The target is a DUF4174 domain-containing protein from Salegentibacter, possibly just one domain of it.

Target sequence: MIKSVCFFIFIFAFAMNLNAQDLSKHQWKDRLVLIIAQEKNKKFQQQLTELQKHQQSLKERKLVIYQIIAEKYSTGLAEENWKNSIELFQKYKEEKSDFRVLLIGLDGGEKLDQTKILSAEKLFNTIDSMPMRQAEMRKNK

Its site combines a largely hydrophobic patch (Trp28, Met130, Pro131, Met132), a loop from Gly105 to Asp107, and the basic residues Arg31, Lys111 and Arg138.

The starting design is a 67-residue minibinder: PDFSGLSPEQQEQMIKMLLSMLRYVKQQLQEMAENGDKDEAKRAALLAMKRALYEQLSWYENPYPNQ

In silico complex, binder last:
């Protein structure tokens, strides 16, 4: 009796965990930069360092950074608060390269997708050319 | 010709209108959930409106649409 109840609770909690790993919670709230690699290689570190130079500009554009390394991920620019998950890596991994960086818009669409370092200049110019972003900037006045 | 392109000002006004409508639809759906409103036709219509609003908003979340 007790074992059956514990098993049922475990299954229910597991299903809820899968929903927490879905990026859809960011839709129409945040833009995302996903940095994906099998391991913390040189390109991964360079990409992180490039974004760390521009934290206020990232915030102004509603950017949330996802660091995705194999079976774990972290949200933000700090290398801390890692959570176990393989689902994000399996969904976004690049089979032909050891590095991938994505820009995902407010709508959940992939706006940039490359295996080379994404410069802050290219990132911001891409976002700033969006009519939605231009409307956001005018709303502040 | 570009796809019946709006001026930047017209695009901004359209975005503001769409966002206002989206806030209203999301508020109605939240109120239905909180009040236990079981009107499935109303809920389905609101969900369809929400999806249509997001689809239209997504047009404005693209870089270089006419540049």
């Amino acid at each position: 009796m007790i074992k059956s109840v514990c098993f049922f609770i475990f299954i229910f909690a597991f299903a809820m965990n899968l929903n927490a790993q879905d990026l859809s919670k960011h839709q129409w709230k945040d833009r995302l930069v996903l940095i994906i690699a099998q391991e913390k290689n040189k390109k991964f570190q360079q990409q992180l360092t490039e974004l760390q130079k521009h934290q206020q500009s990232l915030k102004e554009r509603k950017l949330v950074i996802y660091q995705i390394i194999a079976e774990k991920y972290s949200t933000g620019l700090a290398e801390e608060n890692w959570k176990n998950s393989i689902e994000l890596f399996q969904k976004y991994k690049e089979e032909k390269s050891d590095f991938r960086v994505l820009l995902i818009g407010l709508d959940g669409g992939e706006k940039l997708d490359q295996t080379k370092i994404l410069s802050a200049e290219k990132l911001f110019n891409t976002i700033d050319s969006m009519p939605m972003r231009q409307a956001e900037m005018r709303k502040n006045k | 010709p570009d796809f019946s392109g709006l001026s930047p000002e017209q695009q901004e006004q359209m975005i503001k209108m769409l966002l206002s409508m989206l806030r209203y639809v999301k508020q109605q759906l939240q109120e239905m959930a909180e009040n236990g409103d079981k009107d499935e036709a109303k809920r389905a219509a609101l969900l369809a409106m929400k999806r249509a609003l997001y689809e239209q908003l997504s047009w404005y979340e693209n870089p270089y649409p006419n540049q």

All structures here are computed, and every verdict on binding is a prediction from a modelled interface, not a measurement. Each mutant is made from, and compared with, the best design so far.

## Mutant 1: p.Glu61Trp

Is p.Glu61Trp predicted to hold the target as well as before?

Result: No, far less well. In binder helix 2, Glu61 forms a salt bridge with target Arg31, hydrogen-bonds to the Leu106 backbone and lies against the surrounding loop. Tryptophan yields no reliable bound structure, probably because it is bulky and uncharged.

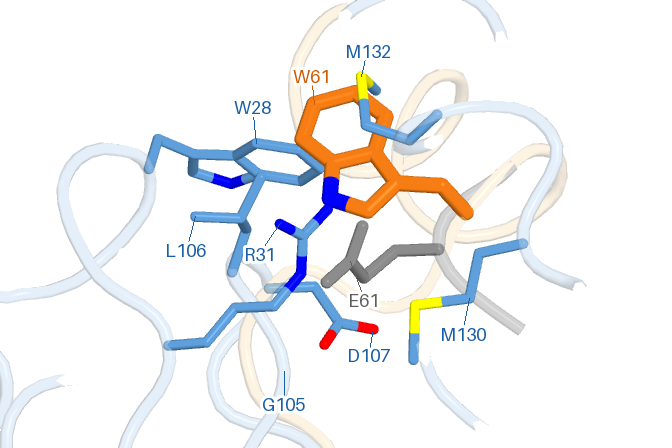
p.Glu61Trp on the earlier pose, with the old side chain gray, the new one orange and target residues, including Arg31 and Leu106, blue. Throughout, dashed lines are the polar contacts of just the one model drawn; some don't hold up in repeat predictions, and the text doesn't count them.

## Mutant 2: p.Tyr54Glu

Is p.Tyr54Glu a gain-of-affinity replacement?

Result: Yes, predicted affinity improves, and the replacement is carried forward. This helix 2 position rests against target Trp28 with either side chain, so the contacts do not explain the gain.

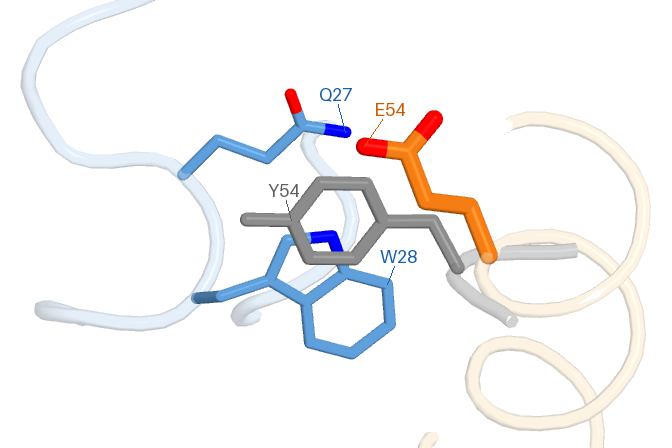
p.Tyr54Glu beside target Gln27 and Trp28.

## Mutant 3: p.Pro63Phe

Is predicted binding stronger or weaker with p.Pro63Phe?

Result: Much weaker. Pro63, in the binder loop after helix 2, sits against target Thr126 and Met130. With phenylalanine the binder cannot be placed reliably, suggesting that proline's compact ring or backbone constraint matters.

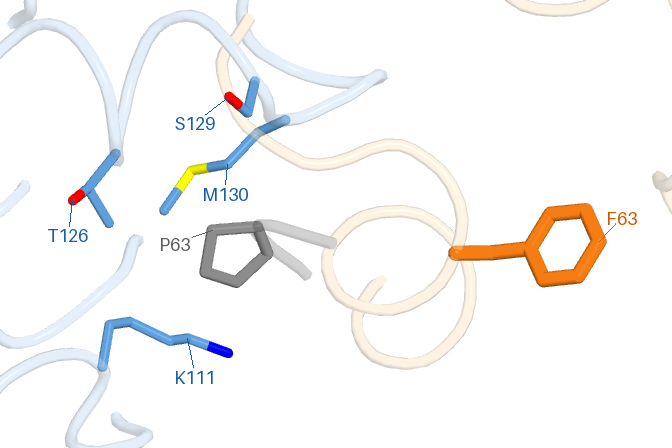
p.Pro63Phe on the earlier pose, near target Thr126 and Met130.

## Mutant 4: p.Ile15Arg

Which tag fits p.Ile15Arg: better, worse or tie?

Result: Worse, by a wide predicted margin. Ile15 in binder helix 1 touches target Met132, whereas the arginine mutant finds no convincing fit. A long, charged side chain probably suits this hydrophobic spot poorly.

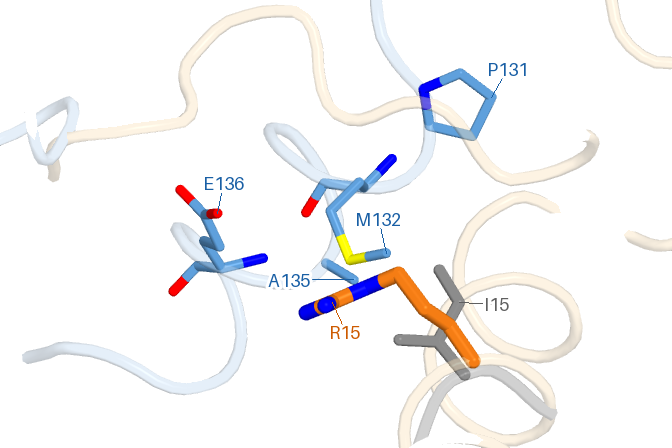
p.Ile15Arg on the earlier pose, near target Pro131, Met132 and Ala135.

## Mutant 5: p.Leu57Phe and p.Tyr64Gln

With p.Leu57Phe and p.Tyr64Gln, is the binder expected to hold on as well?

Result: No, much less well. Position 57 in helix 2 still meets target Trp28 and Met132. In the binder loop, Tyr64 only grazes target Ser129, while Gln64 hydrogen-bonds to it through the backbone and touches Pro131. These contacts do not explain the loss, and neither replacement can be blamed alone.

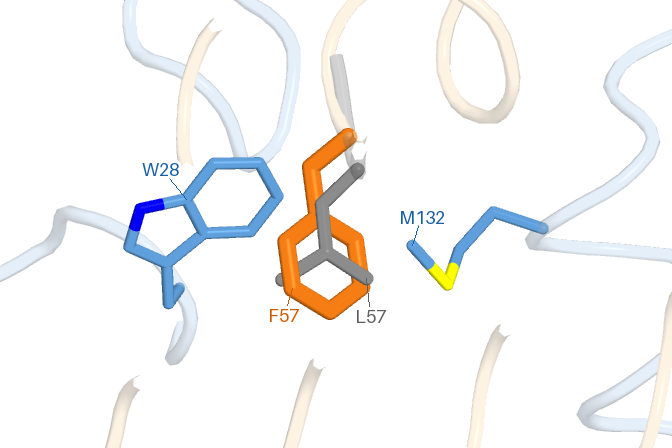
p.Leu57Phe beside target Trp28 and Met132.

## Mutant 6: p.Glu61Leu

Does p.Glu61Leu raise affinity?

Result: No, predicted affinity falls sharply, and the bound arrangement becomes uncertain. Leucine cannot reproduce glutamate's side-chain bonds to target Arg31 and Leu106. Since both leucine and tryptophan fare badly, lost polar bonding is a likelier cause than bulk alone.

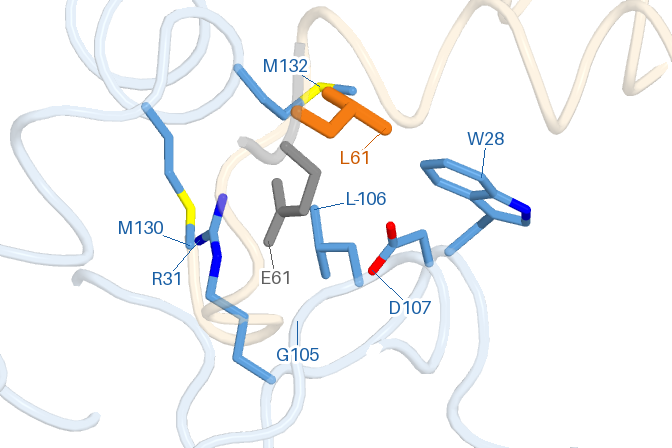
p.Glu61Leu on the earlier pose, near target Arg31 and Leu106.

## Mutant 7: p.Glu12Met

Stronger or weaker: which describes the modelled binding of p.Glu12Met?

Result: Neither; about equal, so Glu12 stays. In helix 1, methionine keeps glutamate's packing against target Ala135 and Arg138 but loses the salt bridge to Arg138. That bridge apparently adds little.

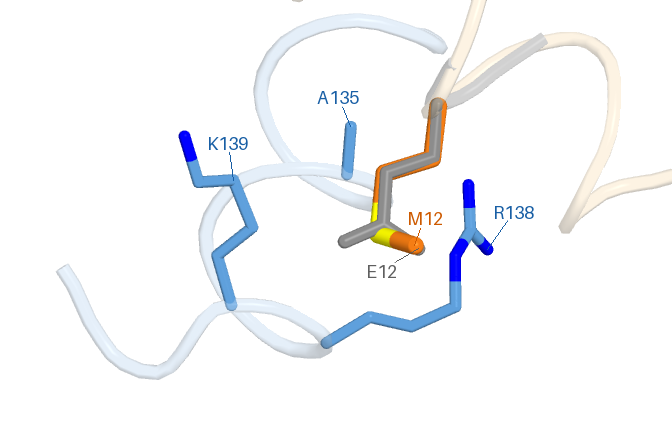
p.Glu12Met near target Ala135 and Arg138, with the old binder laid onto the new pose.

## Mutant 8: p.Leu19Phe

Does p.Leu19Phe rate as better, worse or a tie?

Result: Better in the prediction, making this the best design so far. Leu19 in helix 1 has no consistent target contact, but phenylalanine reaches target Trp28 and Met132. The larger ring plausibly extends the hydrophobic interface.

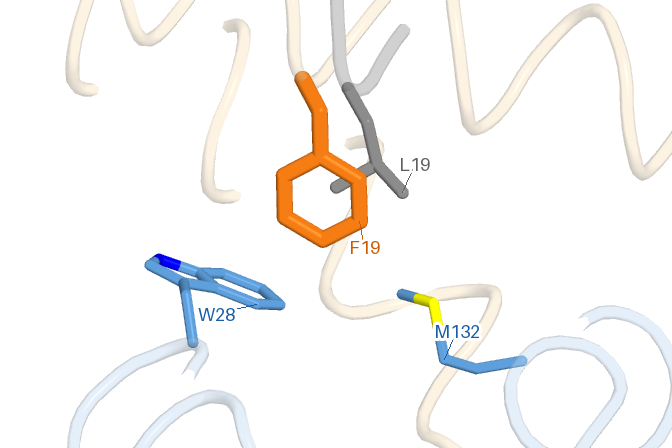
p.Leu19Phe beside target Trp28 and Met132.

## Mutant 9: p.Tyr60Arg

Is p.Tyr60Arg predicted to keep as good a hold on the target?

Result: No, a far poorer one. Tyr60 in helix 2 lies against target Pro131 and Met132 and shares a backbone-to-backbone hydrogen bond with Met132. Arginine leaves no dependable complex, probably because it puts charge where a ring covers nonpolar side chains.

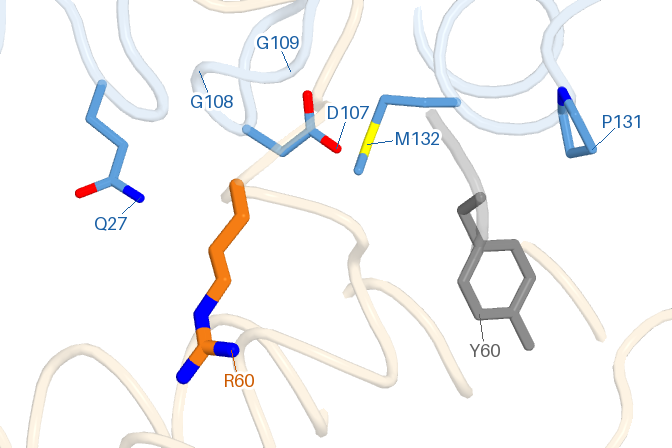
p.Tyr60Arg on the earlier pose, near target Asp107, Pro131 and Met132.

## Mutant 10: p.Pro63Val

Does p.Pro63Val bring a gain in affinity?

Result: No, a large predicted loss. Proline fits against target Thr126 and Met130, but valine gives no trustworthy placement. Neither a small nor a large hydrophobic substitute serves, which points to proline's particular shape or rigidity in this loop.

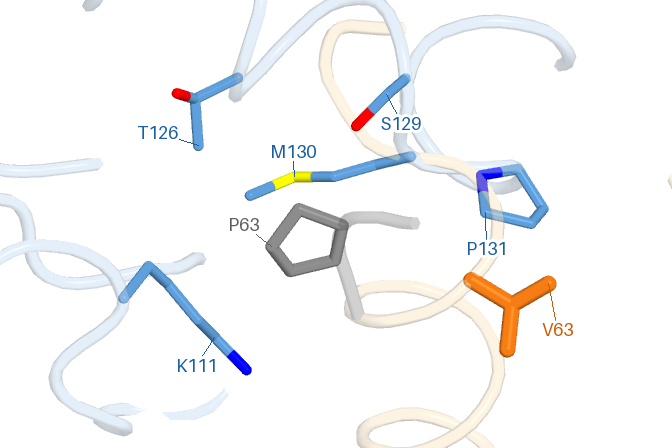
p.Pro63Val on the earlier pose, near target Thr126 and Met130.

## Mutant 11: p.Tyr60Phe

Does p.Tyr60Phe make computed binding stronger or weaker?

Result: Stronger, and the replacement is kept. Phenylalanine preserves the packing against target Pro131 and Met132 and the backbone bond to Met132. Losing the hydroxyl may suit this nonpolar surface. Elsewhere, binder Pro8 gains a backbone hydrogen bond to target Arg138, and binder Trp59 meets Pro131 as binder Pro65 leaves it.

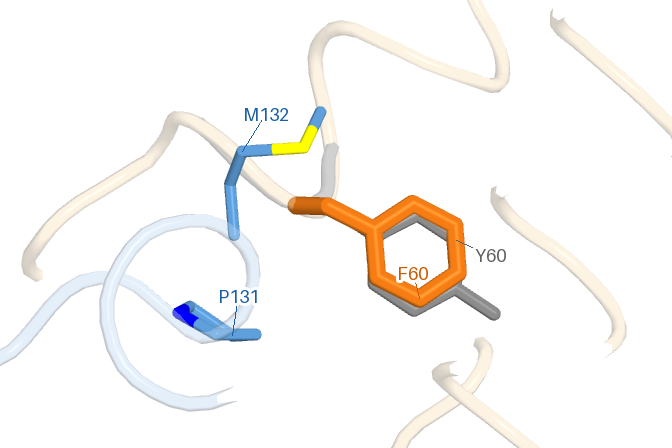
p.Tyr60Phe beside target Pro131 and Met132.

## Mutant 12: p.Gln11Phe

Better, worse or tie: where does p.Gln11Phe fall?

Result: Worse, as modelled. Gln11 in helix 1 only brushes target Pro131, and phenylalanine packs against it more fully. However, the bond from binder Pro8 to target Arg138 disappears. The ring may shift the helix, costing more than it adds.

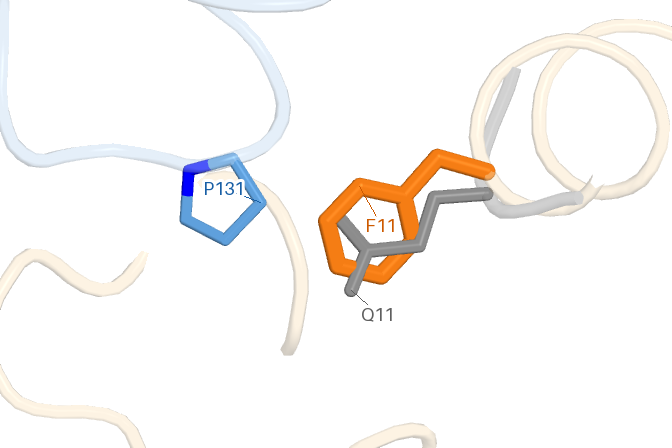
p.Gln11Phe near target Pro131, with the old binder laid onto the new pose.

## Mutant 13: p.Gln56Asp

Is p.Gln56Asp expected to hold on as well as the best design so far?

Result: Yes, about as well, and Gln56 stays. Neither side chain at this helix 2 position engages the target steadily, which probably explains the tolerance.

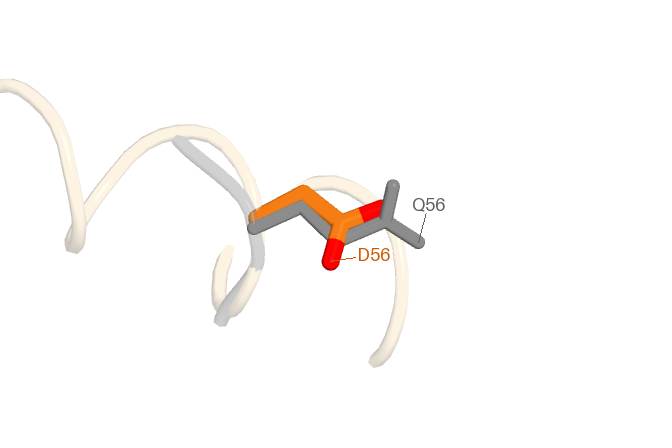
p.Gln56Asp, with no target residue close enough to draw.

## Mutant 14: p.Glu54Asp

Is p.Glu54Asp an affinity-raising replacement?

Result: No, predicted affinity is essentially unchanged, so Glu54 remains. The shorter acid trades packing against target Trp28 for a hydrogen bond to it, apparently an even exchange.

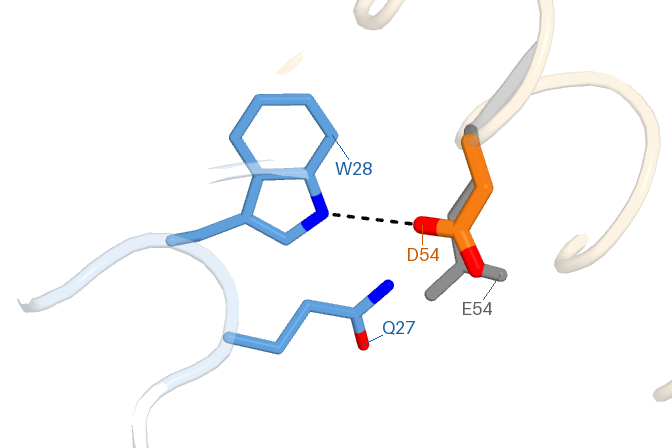
p.Glu54Asp beside target Gln27 and Trp28.

## Mutant 15: p.Glu12Ala

Is p.Glu12Ala predicted to bind more strongly or more weakly?

Result: Neither; about equally, and Glu12 is retained. By now glutamate only skims target Ala135, Arg138 and Lys139, and alanine just brushes Ala135. Binder Pro65 regains target Pro131, while binder Pro8 loses its bond to Arg138. Position 12 again appears to contribute little.

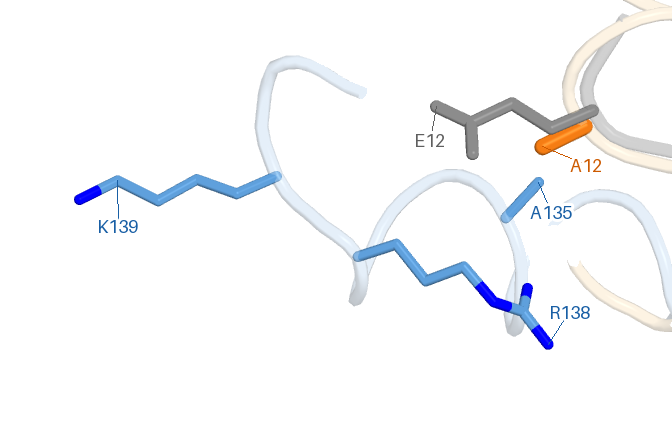
p.Glu12Ala near target Ala135, Arg138 and Lys139.

## Mutant 16: p.Pro65Ala and p.Asn66Met

Which tag fits p.Pro65Ala with p.Asn66Met: better, worse or tie?

Result: Better, by prediction, and both are kept. Neither original loop residue contacts the target steadily, whereas Ala65 rests against target Pro131 and Met66 lightly touches it. Binder Pro8 loses its hydrogen bond to target Arg138. The added nonpolar contact may explain the gain, but neither replacement is tested alone.

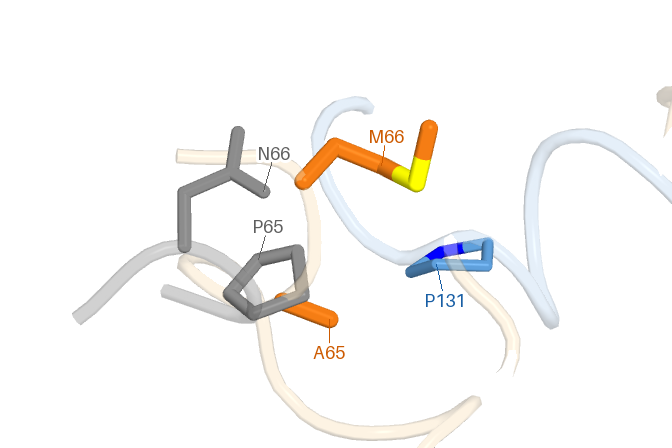
p.Pro65Ala and p.Asn66Met near target Pro131, with the old binder laid onto the new pose.

## What this target wants

Mutant 16 is the best overall, combining p.Leu19Phe, p.Tyr54Glu, p.Tyr60Phe, p.Pro65Ala and p.Asn66Met. It ranks far above the start, and its interface is predicted with confidence.

Final sequence: PDFSGLSPEQQEQMIKMLFSMLRYVKQQLQEMAENGDKDEAKRAALLAMKRALEEQLSWFENPYAMQ

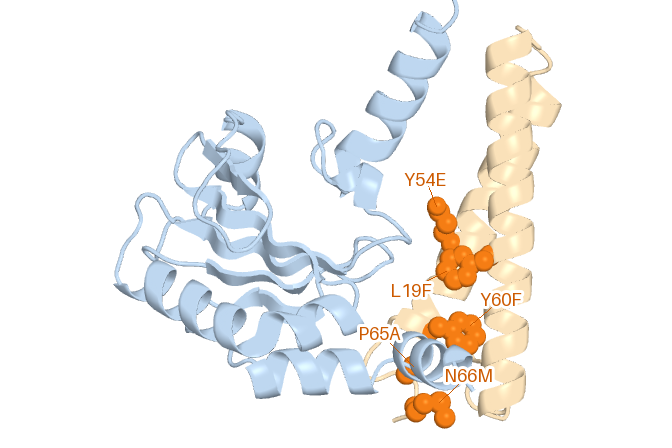
The final complex, with the target pale blue, the binder pale orange and side chains that differ from the start as orange spheres.

The predictions favor a binder anchored by Glu61, which pairs with target Arg31 and the Leu106 backbone, and by Pro63, which fits against target Thr126 and Met130. They also favor hydrophobic cover for target Trp28, Pro131 and Met132, supplied by binder Ile15, Phe19, Leu57 and Phe60. At binder position 54, either acidic residue is preferred to tyrosine, and Ala65 and Met66 are favored as a pair. Positions 12 and 56 tolerate the replacements tried.

The predictions argue against hydrophobic substitutes for Glu61, replacing Pro63, arginine at 15 or 60, phenylalanine at 11, and combining Phe57 with Gln64.